Side-chain changes in a minibinder against a Saccharopolyspora DUF3558 protein

The target was a DUF3558 domain-containing protein from Saccharopolyspora: MLKRGAILGASLAMTALLAACGSQTPDTGGEQSPETAQTESGSQISNPKDAAAVPPCDFLSAESASKLGLNPQGTDSSDSISRSCGWYTPDERDRLALGEIANRPLSSYLDNRSQFADFEELTIAGHPAVRANRNDPKELGTCSIFLATKDDQILSSMASRFDKTNDPCGLAQQALEAAVPSLPAAK

The starting design was an 88-residue minibinder: GEEERAFLRETFRDARKRIATEPKTLLDFLARRIDIAKEELPPEVAEHLRAMMDEFQEILNRLPPDSAEARRKLAEVLERYEEEAFRQ

Modelled complex:
Amino acid sequence: MLKRGAILGASLAMTALLAACGSQTPDTGGEQSPETAQTESGSQISNPKDAAAVPPCDFLSAESASKLGLNPQGTDSSDSISRSCGWYTPDERDRLALGEIANRPLSSYLDNRSQFADFEELTIAGHPAVRANRNDPKELGTCSIFLATKDDQILSSMASRFDKTNDPCGLAQQALEAAVPSLPAAK
Amino acid sequence: GEEERAFLRETFRDARKRIATEPKTLLDFLARRIDIAKEELPPEVAEHLRAMMDEFQEILNRLPPDSAEARRKLAEVLERYEEEAFRQ
């Protein structure tokens, strides 16, 4: 093993400097951070979560709800379609609802984009999401965002503002940013 | 009063018709009724209709507006809010 170093040191690898074209960084793409990979794969879910493993009113902690200006205790609003909870502001004029929808791929919104007057693809808490509303959020004072926690599972967020000048889409997004990191990992 | 009751009765009747025949127009209709109520009636009227519209929106986020299940759920919500509005 000791005699290989002299051959390598004497190689014309210096002239290969020109052949390298200074593109070594692209070849070391495997050295890229996971964050870069997530950005490039925006529709893929790098850290899947399972909202079905959580009671709906635990989607937001009391602390997170308070931090968003909501009453710390939510009210279960589940039905046969989704498992959901709603949080009101103290004056009861504004509401934030989070709901888990089983067996629903994000593609069901993407493939029907023409049905929505307001539509935008987003990344929230490292997950692919869409803002998708049949009516203008500024005119109704409501905004809905749908986030893929894993394949075929949606966590929906809907904010309602009695005063239409208050940003409902910001509240809907902030609620997802607070809720998603706390969800259990999907298997 | 009589004015509030007449307004609410008309709103629930027209909303029921839209649920049955043209559900895609329901939210725009309610938004207009809420705006009228904010300007002309006690604030409780607009607040009550707003709460109902929010429940309609949640249903329509999950179900196609023209599905039988959506119409049934919208009608159930409407009936509850109508009953509450005319409770003593």
């Amino acid at each position: 093993m000791l005699k290989r170093g002299a051959i390598l040191g004497a190689s014309l690898a210096m002239t290969a400097l020109l052949a390298a074209c200074g593109s070594q960084t692209p070849d070391t793409g495997g050295e890229q951070s996971p964050e870069t990979a997530q950005t490039e794969s925006g529709s893929q879910i790098s850290n899947p979560k399972d909202a079905a493993a959580v009671p709906p009113c635990d989607f937001l902690s009391a602390e997170s709800a308070s931090k968003l200006g909501l009453n710390p205790q939510g009210t279960d609003s589940s039905d046969s379609i989704s498992r959901s909870c709603g949080w009101y502001t103290p004056d009861e004029r504004d509401r934030l609802a989070l709901g888990e929808i089983a067996n629903r791929p994000l593609s069901s919104y993407l493939d029907n984009r023409s049905q929505f007057a307001d539509f935008e693809e987003l990344t929230i808490a490292g997950h692919p999401a869409v803002r998708a509303n049949r009516n203008d959020p500024k005119e109704l004072g409501t905004c809905s965002i749908f986030l893929a926690t894993k394949d075929d599972q949606i966590l929906s967020s809907m904010a309602s503002r009695f005063d239409k000048t208050n940003d409902p889409c910001g509240l809907a997004q902030q609620a997802l940013e607070a809720a998603v990191p706390s969800l259990p990992a999907a298997k | 009063g009589e004015e509030e009751r007449a307004f609410l009765r008309e709103t629930f009747r027209d909303a029921r018709k839209r649920i049955a025949t043209e559900p895609k127009t329901l939210l725009d209709f309610l938004a207009r009724r809420i705006d009228i109520a904010k300007e002309e009636l006690p604030p409780e009227v607009a607040e009550h209709l707003r709460a109902m519209m929010d429940e309609f929106q949640e249903i329509l986020n999950r179900l196609p507006p023209d599905s039988a299940e959506a119409r049934r759920k919208l009608a159930e919500v409407l009936e509850r809010y109508e009953e509450e509005a005319f409770r003593q």

The site was a β-sheet face carrying target S144, F146, M158 and S160, bordered by loops bearing I81, R134, L140 and F162. Binder helix 3 lay across the sheet, while helices 2 and 4 met the loops. All structures and binding outcomes here were computed from a model's assessment of the interface, and none was measured.

1. K38→M replaced a lysine on binder helix 2 that rested against target F162 and hydrogen-bonded to its backbone. With this mutation, the complex was predicted to be far less stable than with the starting design, the initial running best. The variant could not be placed reliably. Methionine keeps the aliphatic reach but cannot donate that hydrogen bond, so the charged tip probably mattered.

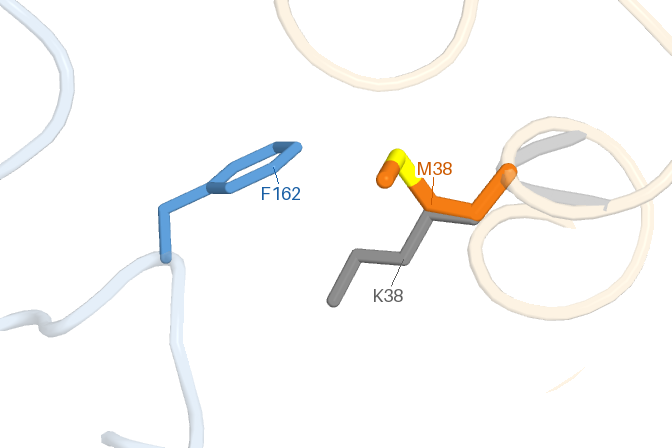
K38→M overlaid on the earlier pose beside target F162, with the old side chain gray, the new one orange and the target blue. In every panel, a dashed line is a polar contact in that particular model; the text counts only contacts that most of the models share.

2. D35→S changed a helix 2 aspartate that formed a salt bridge with target K164. Once it was introduced, the modelled interaction weakened sharply. No dependable pose emerged, plausibly because a short, neutral serine could not replace the charge pair.

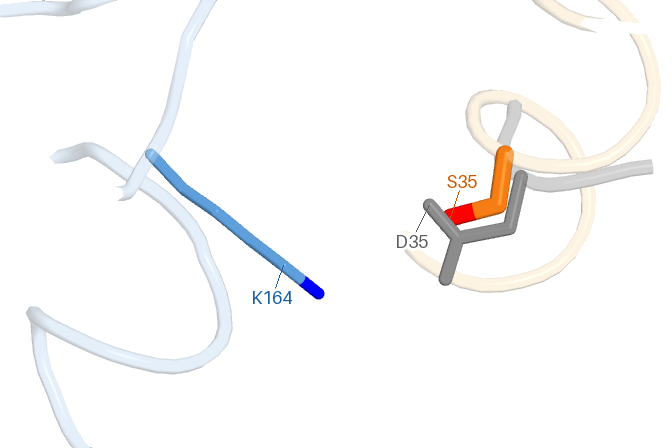
D35→S with target K164.

3. K38→I + P65→Y altered the lysine at target F162 and a binder loop proline lying against target R134. The pair greatly impaired predicted binding and left the binder's placement uncertain. Losing the lysine may have been enough, as in variant 1, so the tyrosine's own effect remained unknown.

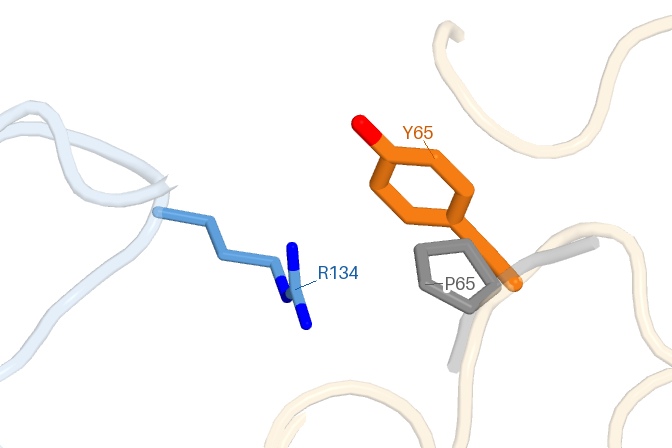
P65→Y with target R134.

4. L60→K swapped a helix 3 leucine that only grazed target R134. The computed complex became much less stable. The lysine found no consistent partner, and the contacts did not explain the drop. A positive charge near an arginine, or poorer packing within the binder, might have contributed.

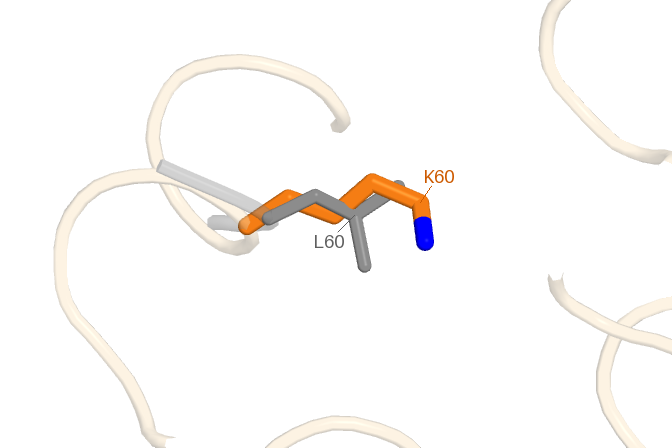
L60→K, with no target residue near enough to draw.

5. R50→F + R62→Q replaced two helix 3 arginines. R50 hydrogen-bonded to target S160 and the backbones of L140, G141 and R161, and leaned on G141 and F162. R62 touched target I81 and hydrogen-bonded to S82 and, through its own backbone, R104. The predicted interaction weakened severely, with no trustworthy pose. Two polar networks were disturbed at once, so neither mutation could be blamed individually.

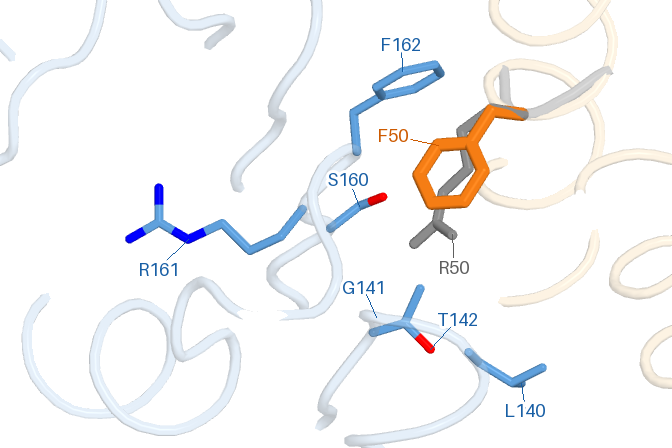
R50→F overlaid on the earlier pose, among target L140, G141, T142, S160, R161 and F162.

6. E58→W changed a helix 3 glutamate that paired with target R95 and touched M158. It improved predicted binding and was carried forward in the new running best. The tryptophan spread over target S84, A97, L98, G99, S156 and M158. Small residues such as alanine, glycine and serine leave room on a sheet, and covering them with a broad ring apparently outweighed the salt bridge.

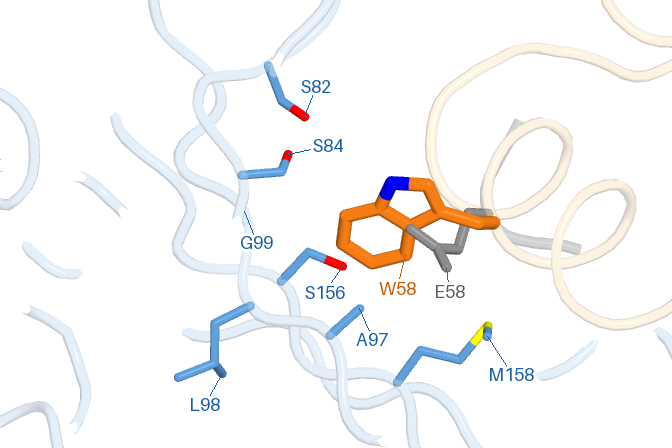
E58→W with target S82, S84, A97, L98, G99, S156 and M158.

7. D54→E lengthened a helix 3 acid that hydrogen-bonded to target S160. The complex was predicted to be less stable than with the running best. Glutamate kept the bond and pressed against S160, but the binder shifted, suggesting that the longer reach to the same partner was awkward to accommodate.

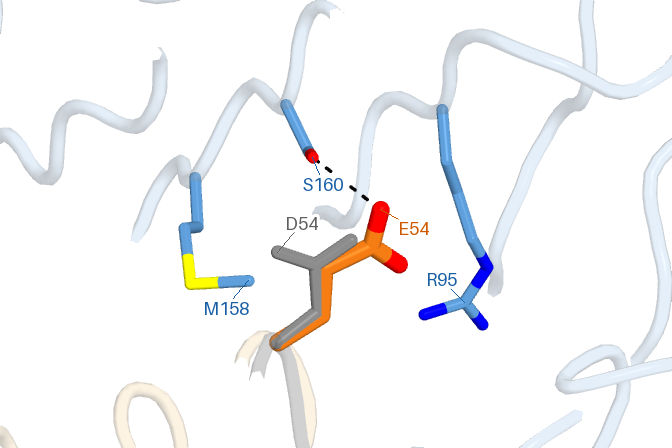
D54→E near target R95, M158 and S160, with the old binder overlaid on the new pose.

8. L63→P replaced a leucine in the loop after helix 3 that sat against target I81. With proline there, the modelled interaction weakened greatly. The pose moved and P63 met target Y109, while binder W58, R62 and P65 lost contacts with target G99, R104 and R134, respectively. Proline's restricted backbone may have reshaped the loop, on top of removing the leucine's packing.

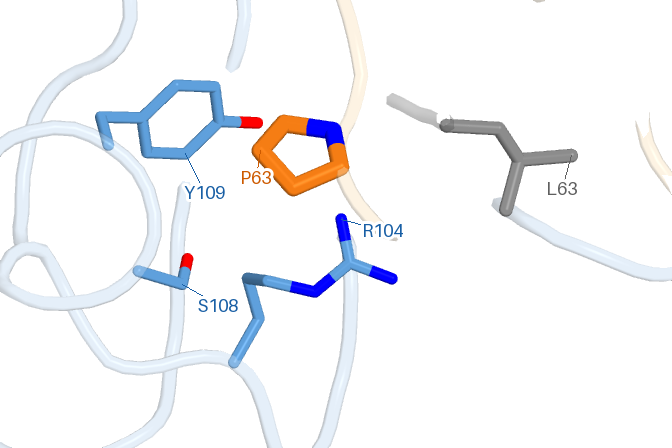
L63→P near target R104, S108 and Y109, with the old binder overlaid on the new pose.

9. A46→I + R62→L changed both ends of helix 3. A46 touched target F162, while R62 now had a salt bridge to target D79 and contact with I101 alongside its earlier interactions. Together they badly impaired computed binding. I46 made no lasting contact, L62 kept only the packing against target I81 and I101, and binder E47 lost its bridge to target R93. Either extra bulk at 46 or lost polar bonds at 62 could have been responsible.

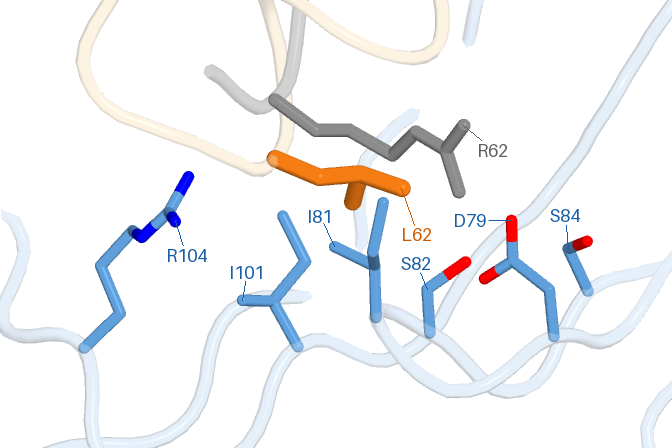
R62→L with target D79, I81, S82, S84, I101 and R104.

10. E47→L removed a helix 3 glutamate that bridged to target R93 and touched F162. The predicted complex was about as stable as before, and the mutation was not kept. Leucine lay against both residues, so nonpolar contact seemed to compensate for the charge pair.

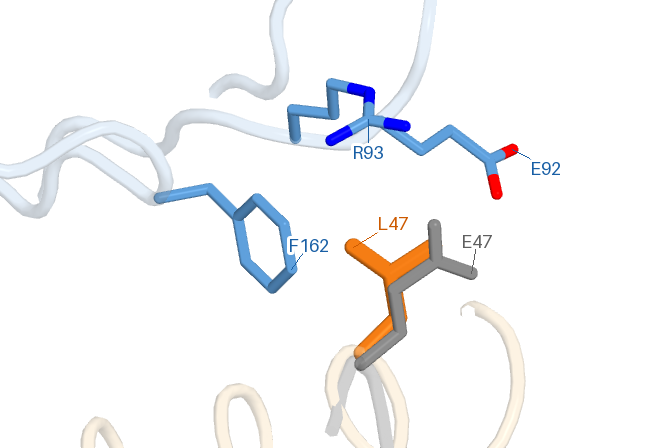
E47→L with target E92, R93 and F162.

11. L63→G removed the loop side chain resting on target I81. The interaction was predicted to weaken sharply. Glycine only brushed target R104 and R134, and binder K73 also lost its packing against I81. Together with the proline result, this suggested that leucine helped seat this end of the binder.

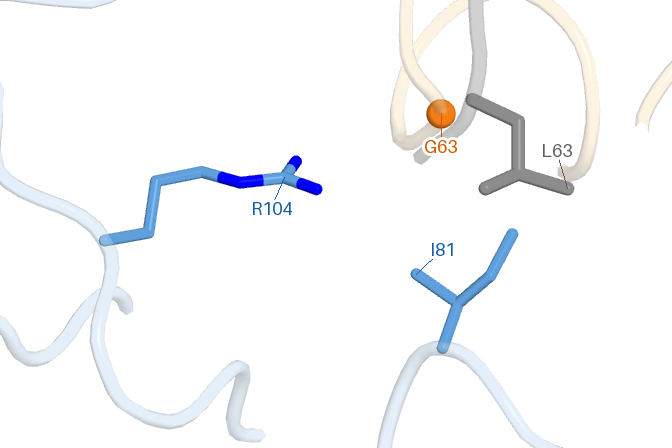
L63→G with target I81 and R104.

12. A31→H enlarged a helix 2 alanine that scarcely reached target E139 and L140. It strongly impaired modelled binding. Histidine contacted both, but the binder moved, losing the D35 bridge to target K164 and the A46 contact with target F162. The ring probably acted as a wedge where there was little room.

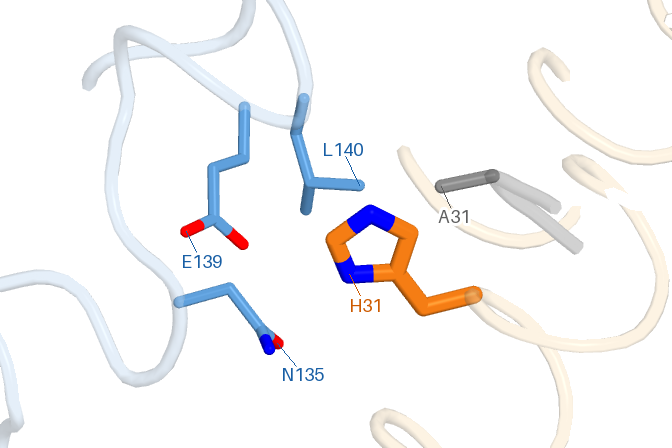
A31→H with target N135, E139 and L140.

13. R50→F came alone this time, replacing an arginine that in the running best hydrogen-bonded to target S160 and touched F162. The complex was predicted to be more stable, and F50 joined W58 in the running best. The ring lay against target T142, S160, R161 and F162, plausibly covering that patch without the cost of burying a charge. This cast suspicion on R62→Q in variant 5, although that variant also lacked W58.

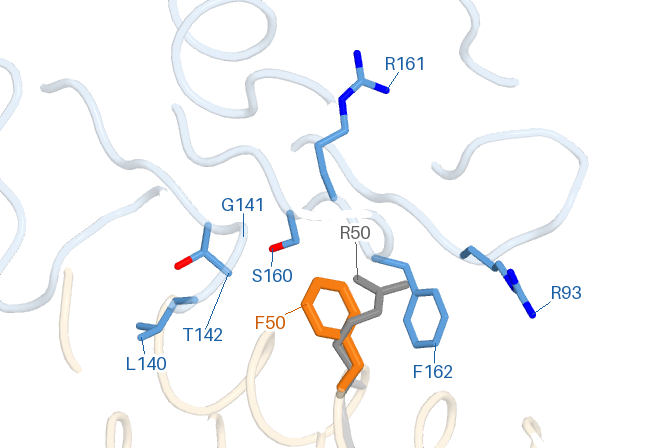
R50→F with target R93, L140, G141, T142, S160, R161 and F162.

14. F50→A + W58→E removed both the ring beside target F162 and the ring over target A97 and G99. The computed interaction weakened drastically, and no reliable placement remained. The likely cause was lost packing on the sheet, though this variant could not apportion it.

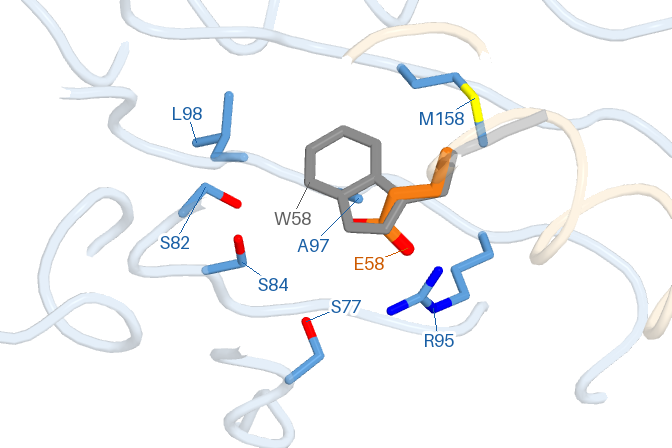
W58→E overlaid on the earlier pose, near target S84, R95, A97, L98 and M158.

15. W58→E alone exchanged the sheet-covering tryptophan for the original glutamate. It greatly impaired predicted binding. Glutamate regained the bridge to target R95 and touched M158, but the wider packing disappeared, as did a hydrogen bond from binder N61 to target S156. F50 apparently could not make up for the tryptophan.

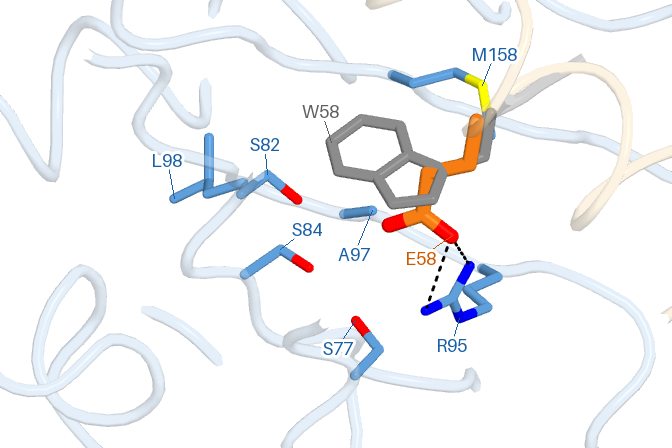
W58→E with target S77, S82, S84, R95, A97, L98 and M158.

16. D54→Y replaced an aspartate that by now bridged to target R95 and both touched and hydrogen-bonded to S160. The modelled complex stayed about as stable, and the running best was unchanged. Tyrosine rested on target R95 and M158, while binder Q57 lost its hydrogen bond to target T142. New packing seemed to balance the lost polar bonds.

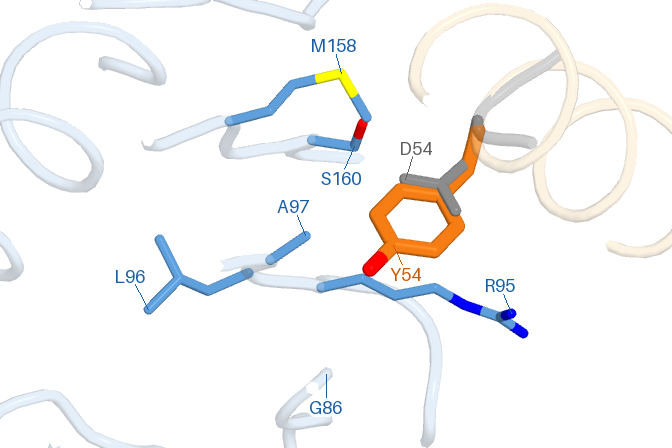
D54→Y with target G86, R95, L96, A97, M158 and S160.

17. D54→A + Q57→A trimmed that same aspartate and a helix 3 glutamine that hydrogen-bonded to target T142 and touched M158. The predicted interaction strengthened, and both were kept. The alanines hardly reached the target, but the pose shifted. Binder L27 gained contact with target N135, and the backbones of binder L60 and N61 bonded to target R134 and Y109, respectively. W58 lost target S84 and L98, and N61 lost target S156. Smaller, helix-favoring residues may have let the helix settle differently, but neither mutation was tested alone.

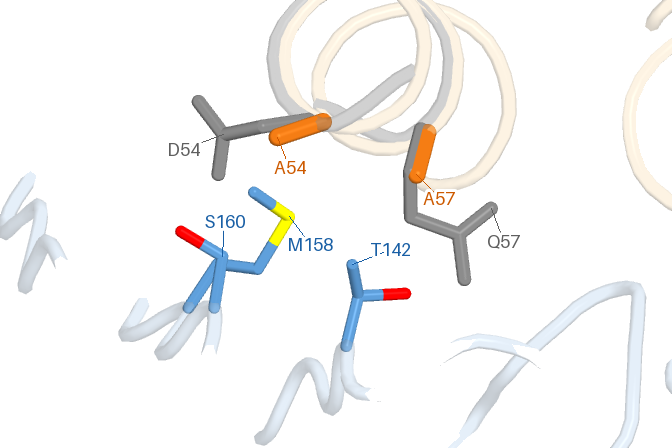
D54→A + Q57→A near target T142, M158 and S160, with the old binder overlaid on the new pose.

The best design overall carried R50→F + D54→A + Q57→A + E58→W. Its predicted binding was far better than the start's, and its interface was modelled with confidence.

Its sequence was: GEEERAFLRETFRDARKRIATEPKTLLDFLARRIDIAKEELPPEVAEHLFAMMAEFAWILNRLPPDSAEARRKLAEVLERYEEEAFRQ

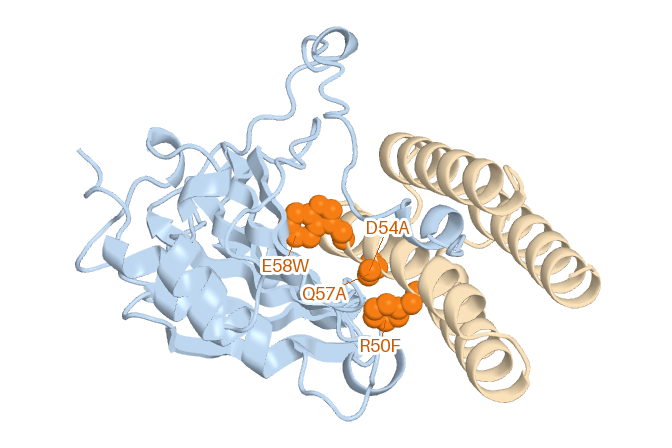
The final complex, with the target pale blue, the binder pale orange and the side chains that differ from the start as orange spheres.

For this target, the predictions favored two aromatic side chains on binder helix 3: tryptophan at 58 over target A97, G99, S156 and M158, and phenylalanine at 50 beside target S160, R161 and F162. Between them, alanines at 54 and 57 were favored as a pair. Position 47 accepted either glutamate or leucine.

Around that center, they favored keeping binder D35 for target K164, K38 for the backbone of target F162, and L63 against target I81. Binder N61 and R62 made extensive polar contacts, although N61 was never varied and R62 changed only alongside other mutations. The changes to avoid, by these predictions, were removing the charges at 35 or 38, adding histidine's bulk at 31, lengthening the acid at 54, and placing lysine at 60 or proline or glycine at 63.